# Side-chain swaps in a minibinder against a bacterial nucleotidyl transferase

Our target is a bacterial nucleotidyl transferase of the AbiEii/AbiGii toxin family, or possibly one domain of it. Its site spans helices, strands and loops, mixing nonpolar patches with charged side chains.

Here is the target: MDFKTVISSLVNDFDRRRIRYGLMGGFALGLWGVARATVDLDFLVRREDMAQITERMGGLGYECKFQSENVSQFVSPLKLFGEVDFLHAFRQASLEMLKRAEEKDIFNGELHIRVLMPEDLIGLKLQAIKNNPSRKEGDMADIKALASARKGKLDWPLIRSYADILEAGELLAELGEE

And here is our starting binder: RRWRRRRDEDGDDEAYDLLGDIDFYLERNAARRARFAPRLRALRRRFRDSLHTGEALDEFFAAQAEIYREGLRE

A model of the two together, with the target as the first chain:
Amino acid sequence: MDFKTVISSLVNDFDRRRIRYGLMGGFALGLWGVARATVDLDFLVRREDMAQITERMGGLGYECKFQSENVSQFVSPLKLFGEVDFLHAFRQASLEMLKRAEEKDIFNGELHIRVLMPEDLIGLKLQAIKNNPSRKEGDMADIKALASARKGKLDWPLIRSYADILEAGELLAELGEE
Amino acid sequence: RRWRRRRDEDGDDEAYDLLGDIDFYLERNAARRARFAPRLRALRRRFRDSLHTGEALDEFFAAQAEIYREGLRE
């Protein structure tokens, strides 16, 4: 199974079941014009959908490698694509990220995928820095690159609201708001 | 290492995070990045200033998938 087929199978099944999802992580940065390569597929999904998602992933031959209240990680036994990770949205702020997710076309319109908005990707990276300060240099560089690629297009009040929740005002100050 | 704690038990209006505890995800994501780091850096350099069109995005996305396929064969 190739990469395009794996993603198509996942998102088509989610769309058919009306499972809300949003692509995040390094692939999502690429769709917003930041060349931040990764080998992981990362999705935001509703926590309440994870039981159904786990069943669907099992039906596709994936094995659950790790699961908590907040994270599920799956690996393919076929090794062609490997790993798909889910972050579980249950807080108001992250549930709203799923509502804002935008559909984008890739592979000349052969694949339609929902992706988290740039502001929401920034919010998640701010949390990553607060959770693990050793990530600051890399994740701040990603945030700055995304802000540059989206200059004049970002909802800064929304980004500021995330920084307020996270008590990350000093990180926001380093961005130089526009 | 410590997450900020909630100030009460009633849920999201006093939350100090967007997703709750994701430390295992953060640790595992870092380990995967280290495994592929040289190839990921090369890909970043190749596309740094060129992700402006649907064709460029398609090429970037396909190149990421090939890095992963090459890694599986190792």

The binder's 74 residues form a long opening loop and two helices. The loop lies near the target's Arg91 and Gln127, the first helix passes its Asp40, Asp42 and Arg36, and the second reaches its Phe3, Phe27 and Leu80.

None of these binders has been made or assayed; every structure and outcome is a prediction. Each round tries one swap on the best design so far, the incumbent.

## Tyrosine in place of Arg28

We begin in the binder's first helix, where Arg28 hydrogen-bonds to the target's Gln73 but sits near the like charge of its Lys65. With tyrosine here, the design scores below the incumbent. It has no reliable pose, so we cannot read new contacts. Perhaps the bond to Gln73 is worth more than relief from repulsion.

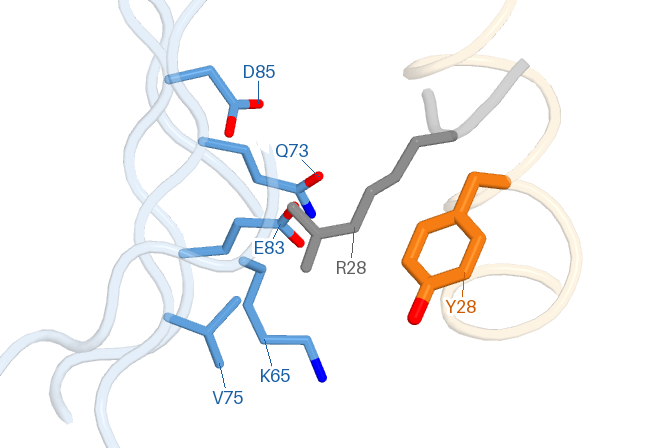
Tyrosine in place of Arg28 near the target's Lys65 and Gln73, with the old side chain gray, the new one orange and target residues blue. The close-ups each come from a single predicted structure, whose polar contacts are dashed; the description keeps to bonds found in a majority of the models.

## Tyrosine in place of Leu19

The binder's Leu19, in the opening loop, rests against the target's Leu87 and Leu124 while its backbone bonds to Gln127. Tyrosine is predicted to destabilize the complex. The placement becomes uncertain, possibly because a larger ring with a polar tip fits poorly between those leucines.

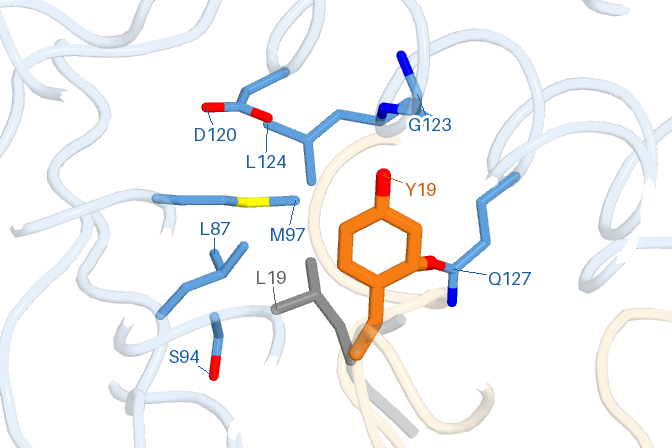
Tyrosine in place of Leu19, with the target's Leu87, Leu124 and Gln127.

## Tyrosine in place of Arg48

Back in the binder's first helix, Arg48 only grazes the target's Ala35. The tyrosine variant is less likely to bind, by the model. No dependable pose emerges, and so faint an original contact does not explain why.

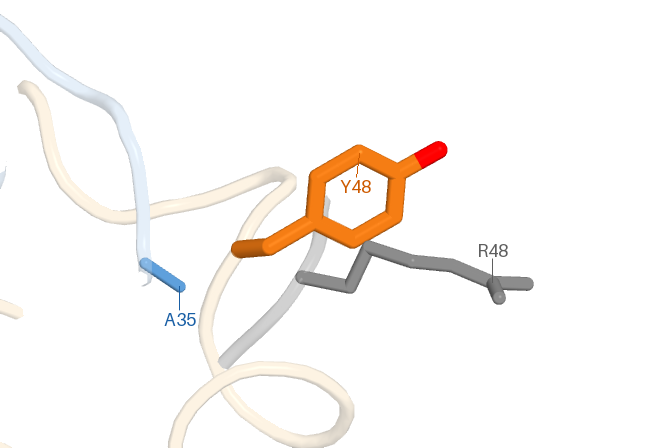
Tyrosine in place of Arg48, overlaid on the incumbent's pose near the target's Ala35.

## Tyrosine in place of Arg6

Arg6, early in the binder's loop, has no lasting contact with the target. This swap is predicted to bind worse. Its position on the target is unresolved, and the contacts offer no reason.

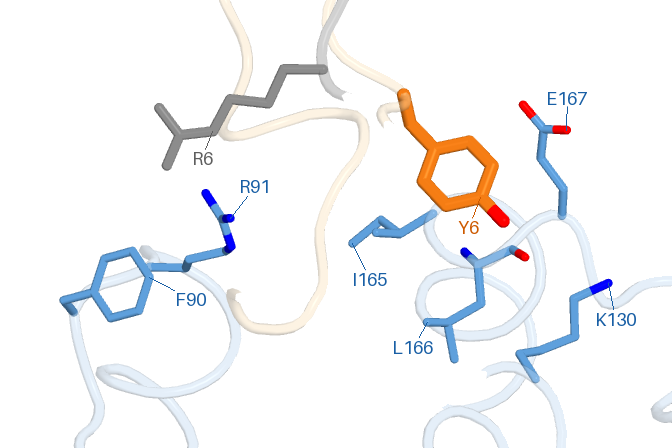
Tyrosine in place of Arg6, overlaid on the incumbent's pose near the target's Arg91 and Glu167.

## Histidine in place of Leu51

Between the binder's helices, Leu51 lies against the target's Gly33 and Ala35. Histidine scores below leucine. The model cannot place the variant with confidence; a polar ring may be a poor cover for these small residues.

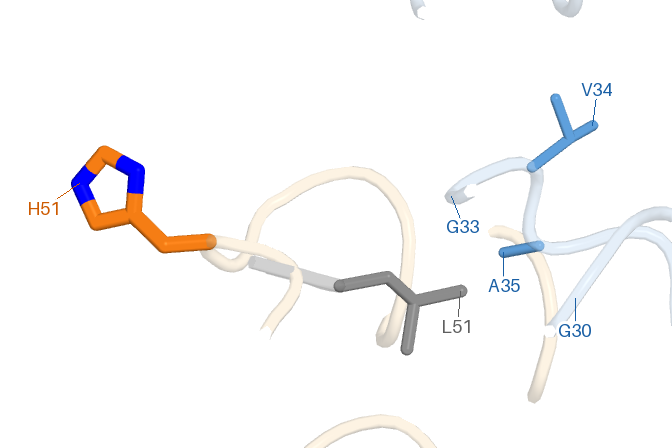
Histidine in place of Leu51, overlaid on the incumbent's pose beside the target's Gly33 and Ala35.

## Alanine in place of Leu26

Leu26, in the binder's first helix, leans on the target's Ala128 and Arg135. Shortening it is predicted to destabilize the complex. We get no trustworthy pose, but a methyl group probably cannot fill the space that leucine occupies.

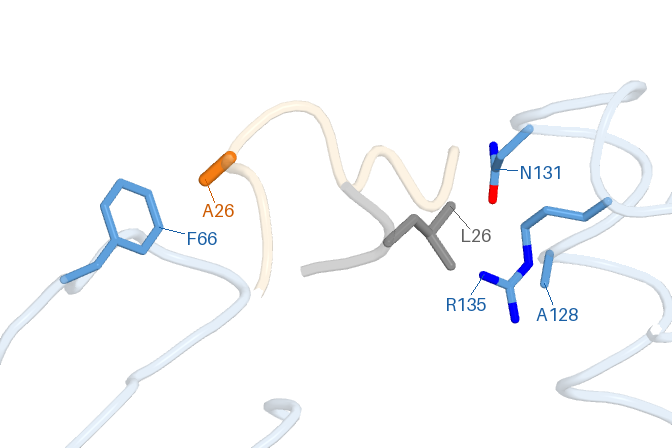
Alanine in place of Leu26, overlaid on the incumbent's pose near the target's Ala128 and Arg135.

## Tryptophan in place of Tyr16

In the binder's loop, Tyr16 lies against the target's Glu167. Tryptophan scores about level with the incumbent, which stays. The new ring merely brushes the target's Ile165 and Leu166, suggesting that its extra surface finds little use.

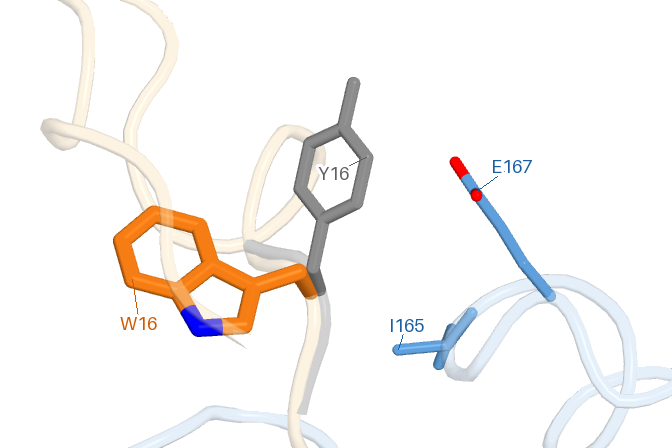
Tryptophan in place of Tyr16, with the target's Ile165 and Glu167.

## Phenylalanine in place of Gln64

From the binder's second helix, Gln64 touches the target's Ala37 and hydrogen-bonds to the backbone of its Thr38. By the model, phenylalanine makes binding less likely. The pose is uncertain, though a ring unable to replace that hydrogen bond is a plausible cause.

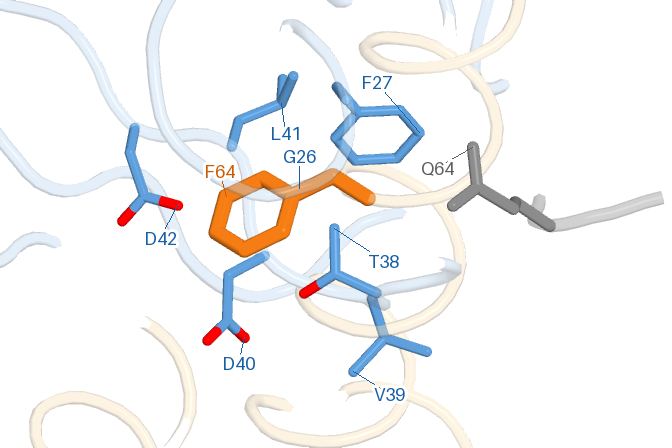
Phenylalanine in place of Gln64, overlaid on the incumbent's pose near the target's Thr38 and Val39.

## Alanine in place of Leu57

Earlier in that helix, the binder's Leu57 meets the target's Leu31. The alanine version is predicted to bind worse. It yields no convincing pose, perhaps because trimming the side chain removes nonpolar packing.

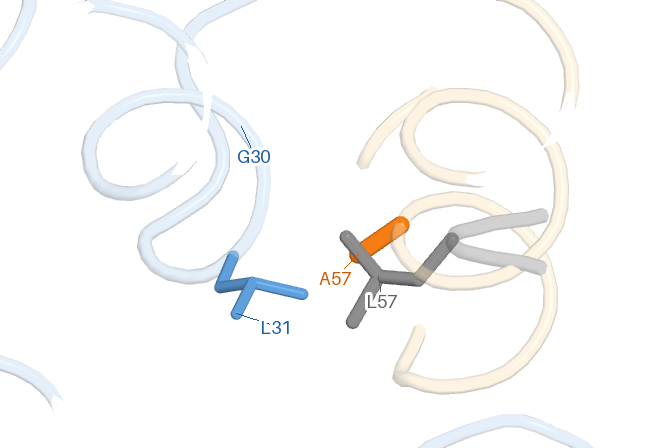
Alanine in place of Leu57, with the target's Gly30 and Leu31.

## Valine in place of Ala15

Ala15, in the binder's loop, sits against the target's Arg91. With valine, the design scores below the incumbent. Its placement is doubtful; a branched side chain might crowd the arginine or alter the loop's shape.

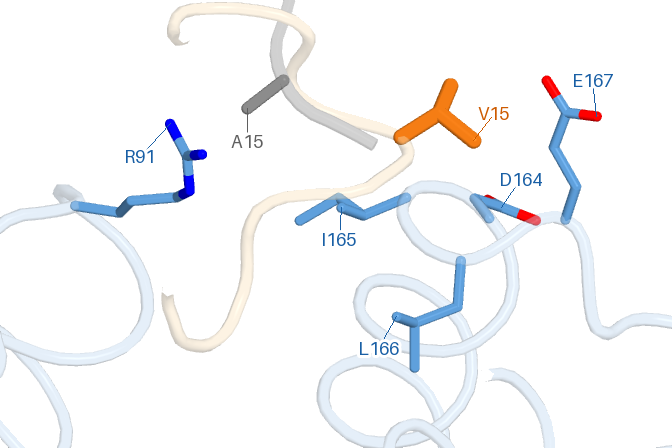
Valine in place of Ala15, overlaid on the incumbent's pose near the target's Arg91.

## Tyrosine in place of Leu72

At the end of the binder's second helix, Leu72 touches the target's Lys79 and Leu80. Predicted binding is essentially unchanged, and we keep leucine. Tyrosine holds on to Lys79 alone. Elsewhere, the binder's Trp3 and Phe60 gain contacts while its Leu40 and Phe61 lose some, and these shifts may cancel.

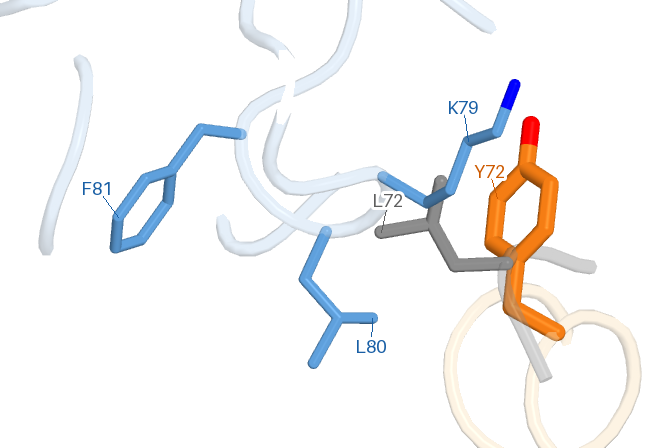
Tyrosine in place of Leu72, with the target's Lys79 and Leu80.

## Phenylalanine in place of Tyr68

One turn back, the binder's Tyr68 nestles against the target's Val39, Leu80 and Gly82, hydrogen-bonding to the glycine's backbone. Phenylalanine is about as likely to bind, by the model, so tyrosine stays. The ring still meets Val39 and Leu80, which suggests the hydroxyl is dispensable.

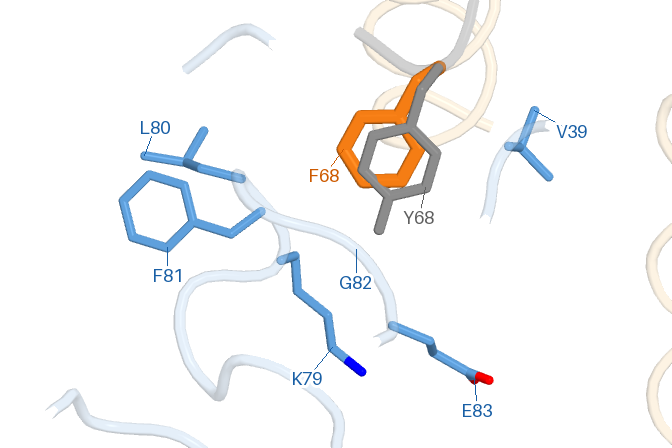
Phenylalanine in place of Tyr68, with the target's Val39, Leu80 and Gly82.

## Glutamate in place of Arg44

Arg44, in the binder's first helix, lies along the target's Ala35 and Arg36, bringing positive charges together. Glutamate is predicted to bind far better, and this design becomes the incumbent.

Glu44 keeps both neighbors, forms a salt bridge with Arg36, and reaches the target's Ala37, hydrogen-bonding to its backbone. The binder's Leu57 and Phe60 also pick up the target's Gly30 and Arg36, respectively, while its Leu40 lets go of Thr38. Turning repulsion into attraction is the likeliest reason for the gain.

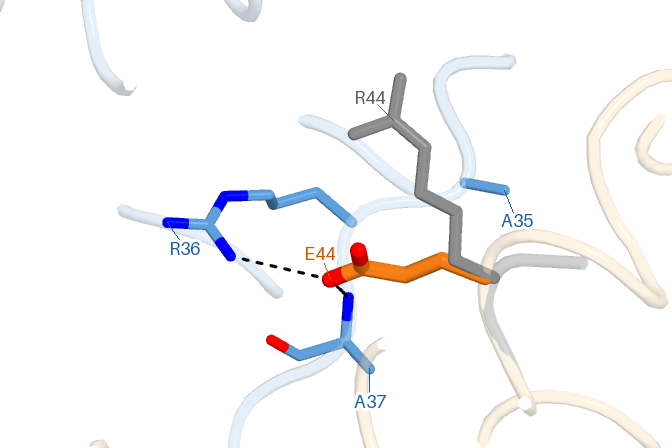
Glutamate in place of Arg44, with the target's Ala35, Arg36 and Ala37.

## Lysine in place of Asn29

With Glu44 carried forward, we turn to the binder's Asn29, in the same helix, which scarcely reaches the target's Asp40 and Asp42. Lysine is predicted to stabilize the complex and joins Glu44 in the new incumbent. It forms salt bridges with these aspartates and rests against Asp42. Its length and positive charge apparently suit an acidic patch that asparagine leaves largely unused.

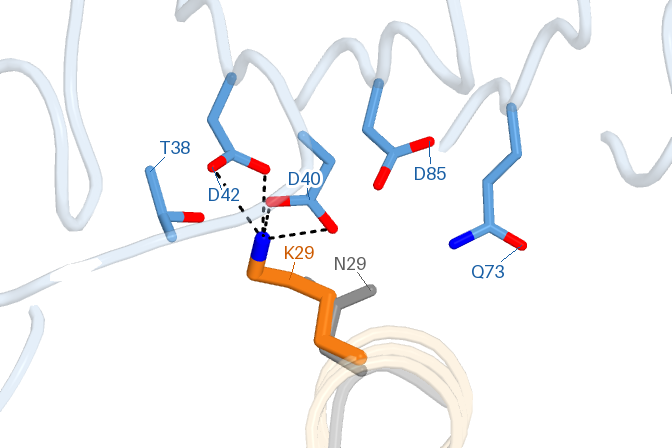
Lysine in place of Asn29, with the target's Asp40 and Asp42.

## Methionine in place of Tyr68

In this incumbent, the binder's Tyr68 touches the target's Met1, Val39, Leu80 and Gly82, and its hydrogen bond goes to the backbone of Lys79. Methionine scores below it. Only the Val39 contact survives here, although the binder's Leu51 gains the target's Gly30. Since phenylalanine is tolerated in the earlier background, the broad aromatic ring is probably what counts.

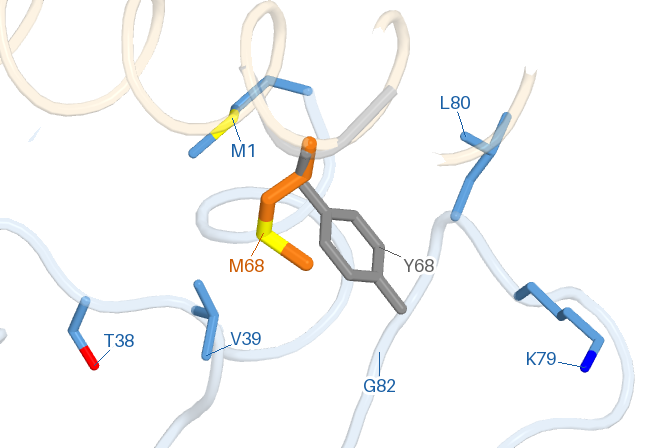
Methionine in place of Tyr68, with the target's Met1, Val39, Lys79, Leu80 and Gly82.

## Phenylalanine in place of Ile22

Just before the binder's first helix, Ile22 touches the target's Val71. The swap leaves predicted stability about the same, and isoleucine remains. The ring settles instead against the target's Leu87, Gln127 and Ala128, while contacts shift at the binder's Leu18, Leu19 and Asp23. It seems to trade one adequate fit for another.

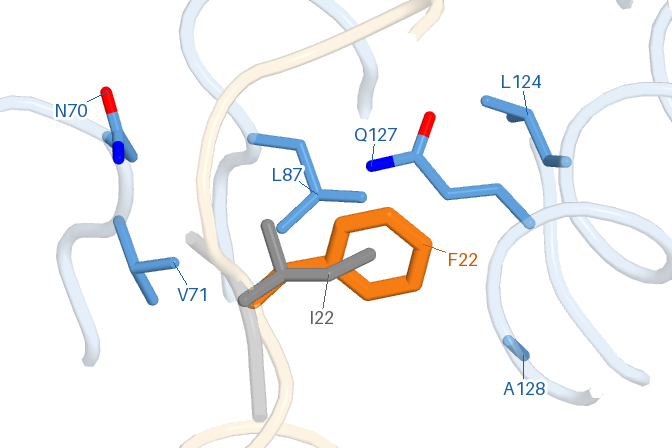
Phenylalanine in place of Ile22, with the target's Val71, Leu87, Gln127 and Ala128.

## Alanine in place of Phe61

Phe61, in the binder's second helix, sits among the target's Phe3, Phe27, Leu31 and Phe107. Alanine scores on a par with the incumbent and is not adopted. It still meets Phe27 and Phe107. Contacts are gained at the binder's Ile22, Arg28 and Asp58 and lost at its Leu18 and Leu19, which does not clearly explain why removing the ring costs so little.

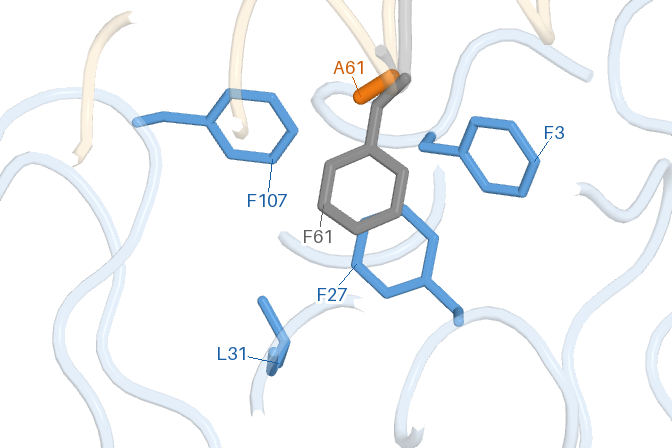
Alanine in place of Phe61, with the target's Phe3, Phe27, Leu31 and Phe107.

## Tyrosine in place of Phe36

The binder's Phe36, midway along its first helix, covers the target's Val39. Tyrosine is predicted to bind about equally well, so the incumbent stands. The ring keeps Val39, and the binder's Asp23 gains a contact with the target's Asn131. The added hydroxyl appears to find no partner.

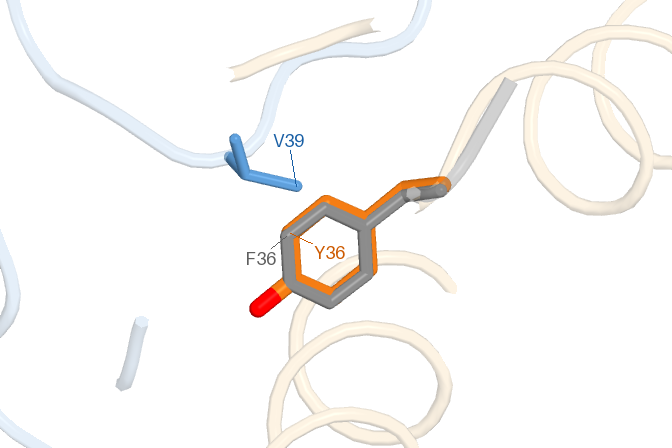
Tyrosine in place of Phe36, with the target's Val39.

## The resulting design

The best design overall carries glutamate in place of Arg44 and lysine in place of Asn29. It scores far above the start, and its modelled interface is confident.

Here is its sequence: RRWRRRRDEDGDDEAYDLLGDIDFYLERKAARRARFAPRLRALERRFRDSLHTGEALDEFFAAQAEIYREGLRE

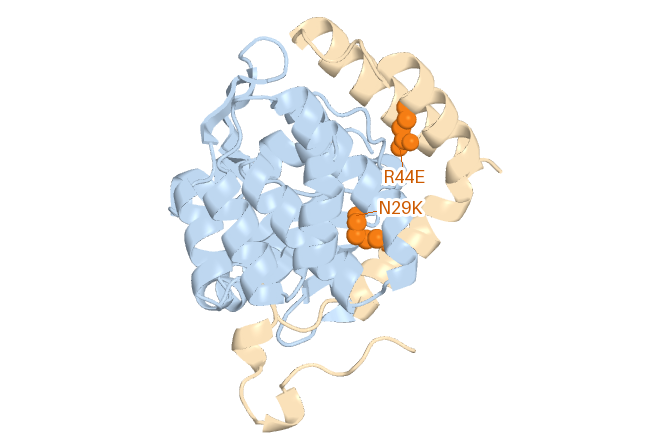
The whole final complex, with the target pale blue, the binder pale orange and the changed side chains as orange spheres.

## What this target wants

Above all, the predictions favor matching the target's charges: an acidic side chain at binder position 44, facing the target's Arg36, and a long basic one at position 29, facing its Asp40 and Asp42.

Around those, they favor keeping the binder's leucines at 19, 26, 51 and 57, a small residue at 15, the hydrogen-bonding Arg28 and Gln64, and an aromatic ring at 68. The binder's Leu18, tucked against the target's Tyr162, Ile165 and Leu166, and its Arg32, paired with the acidic patch, also carry the modelled interface, though neither is varied here. Binder positions 16, 22, 36, 61 and 72 each accept the swap tried, without predicted benefit.

The predictions argue against a positive charge at 44, added bulk at 15 or 19, a polar ring at 51, alanine at 26 or 57, an aromatic ring at 28 or 64, and methionine at 68. They also disfavor tyrosine at 6 and 48, where contact is absent or faint. That is a reason to hold our explanations loosely wherever a variant has no reliable pose.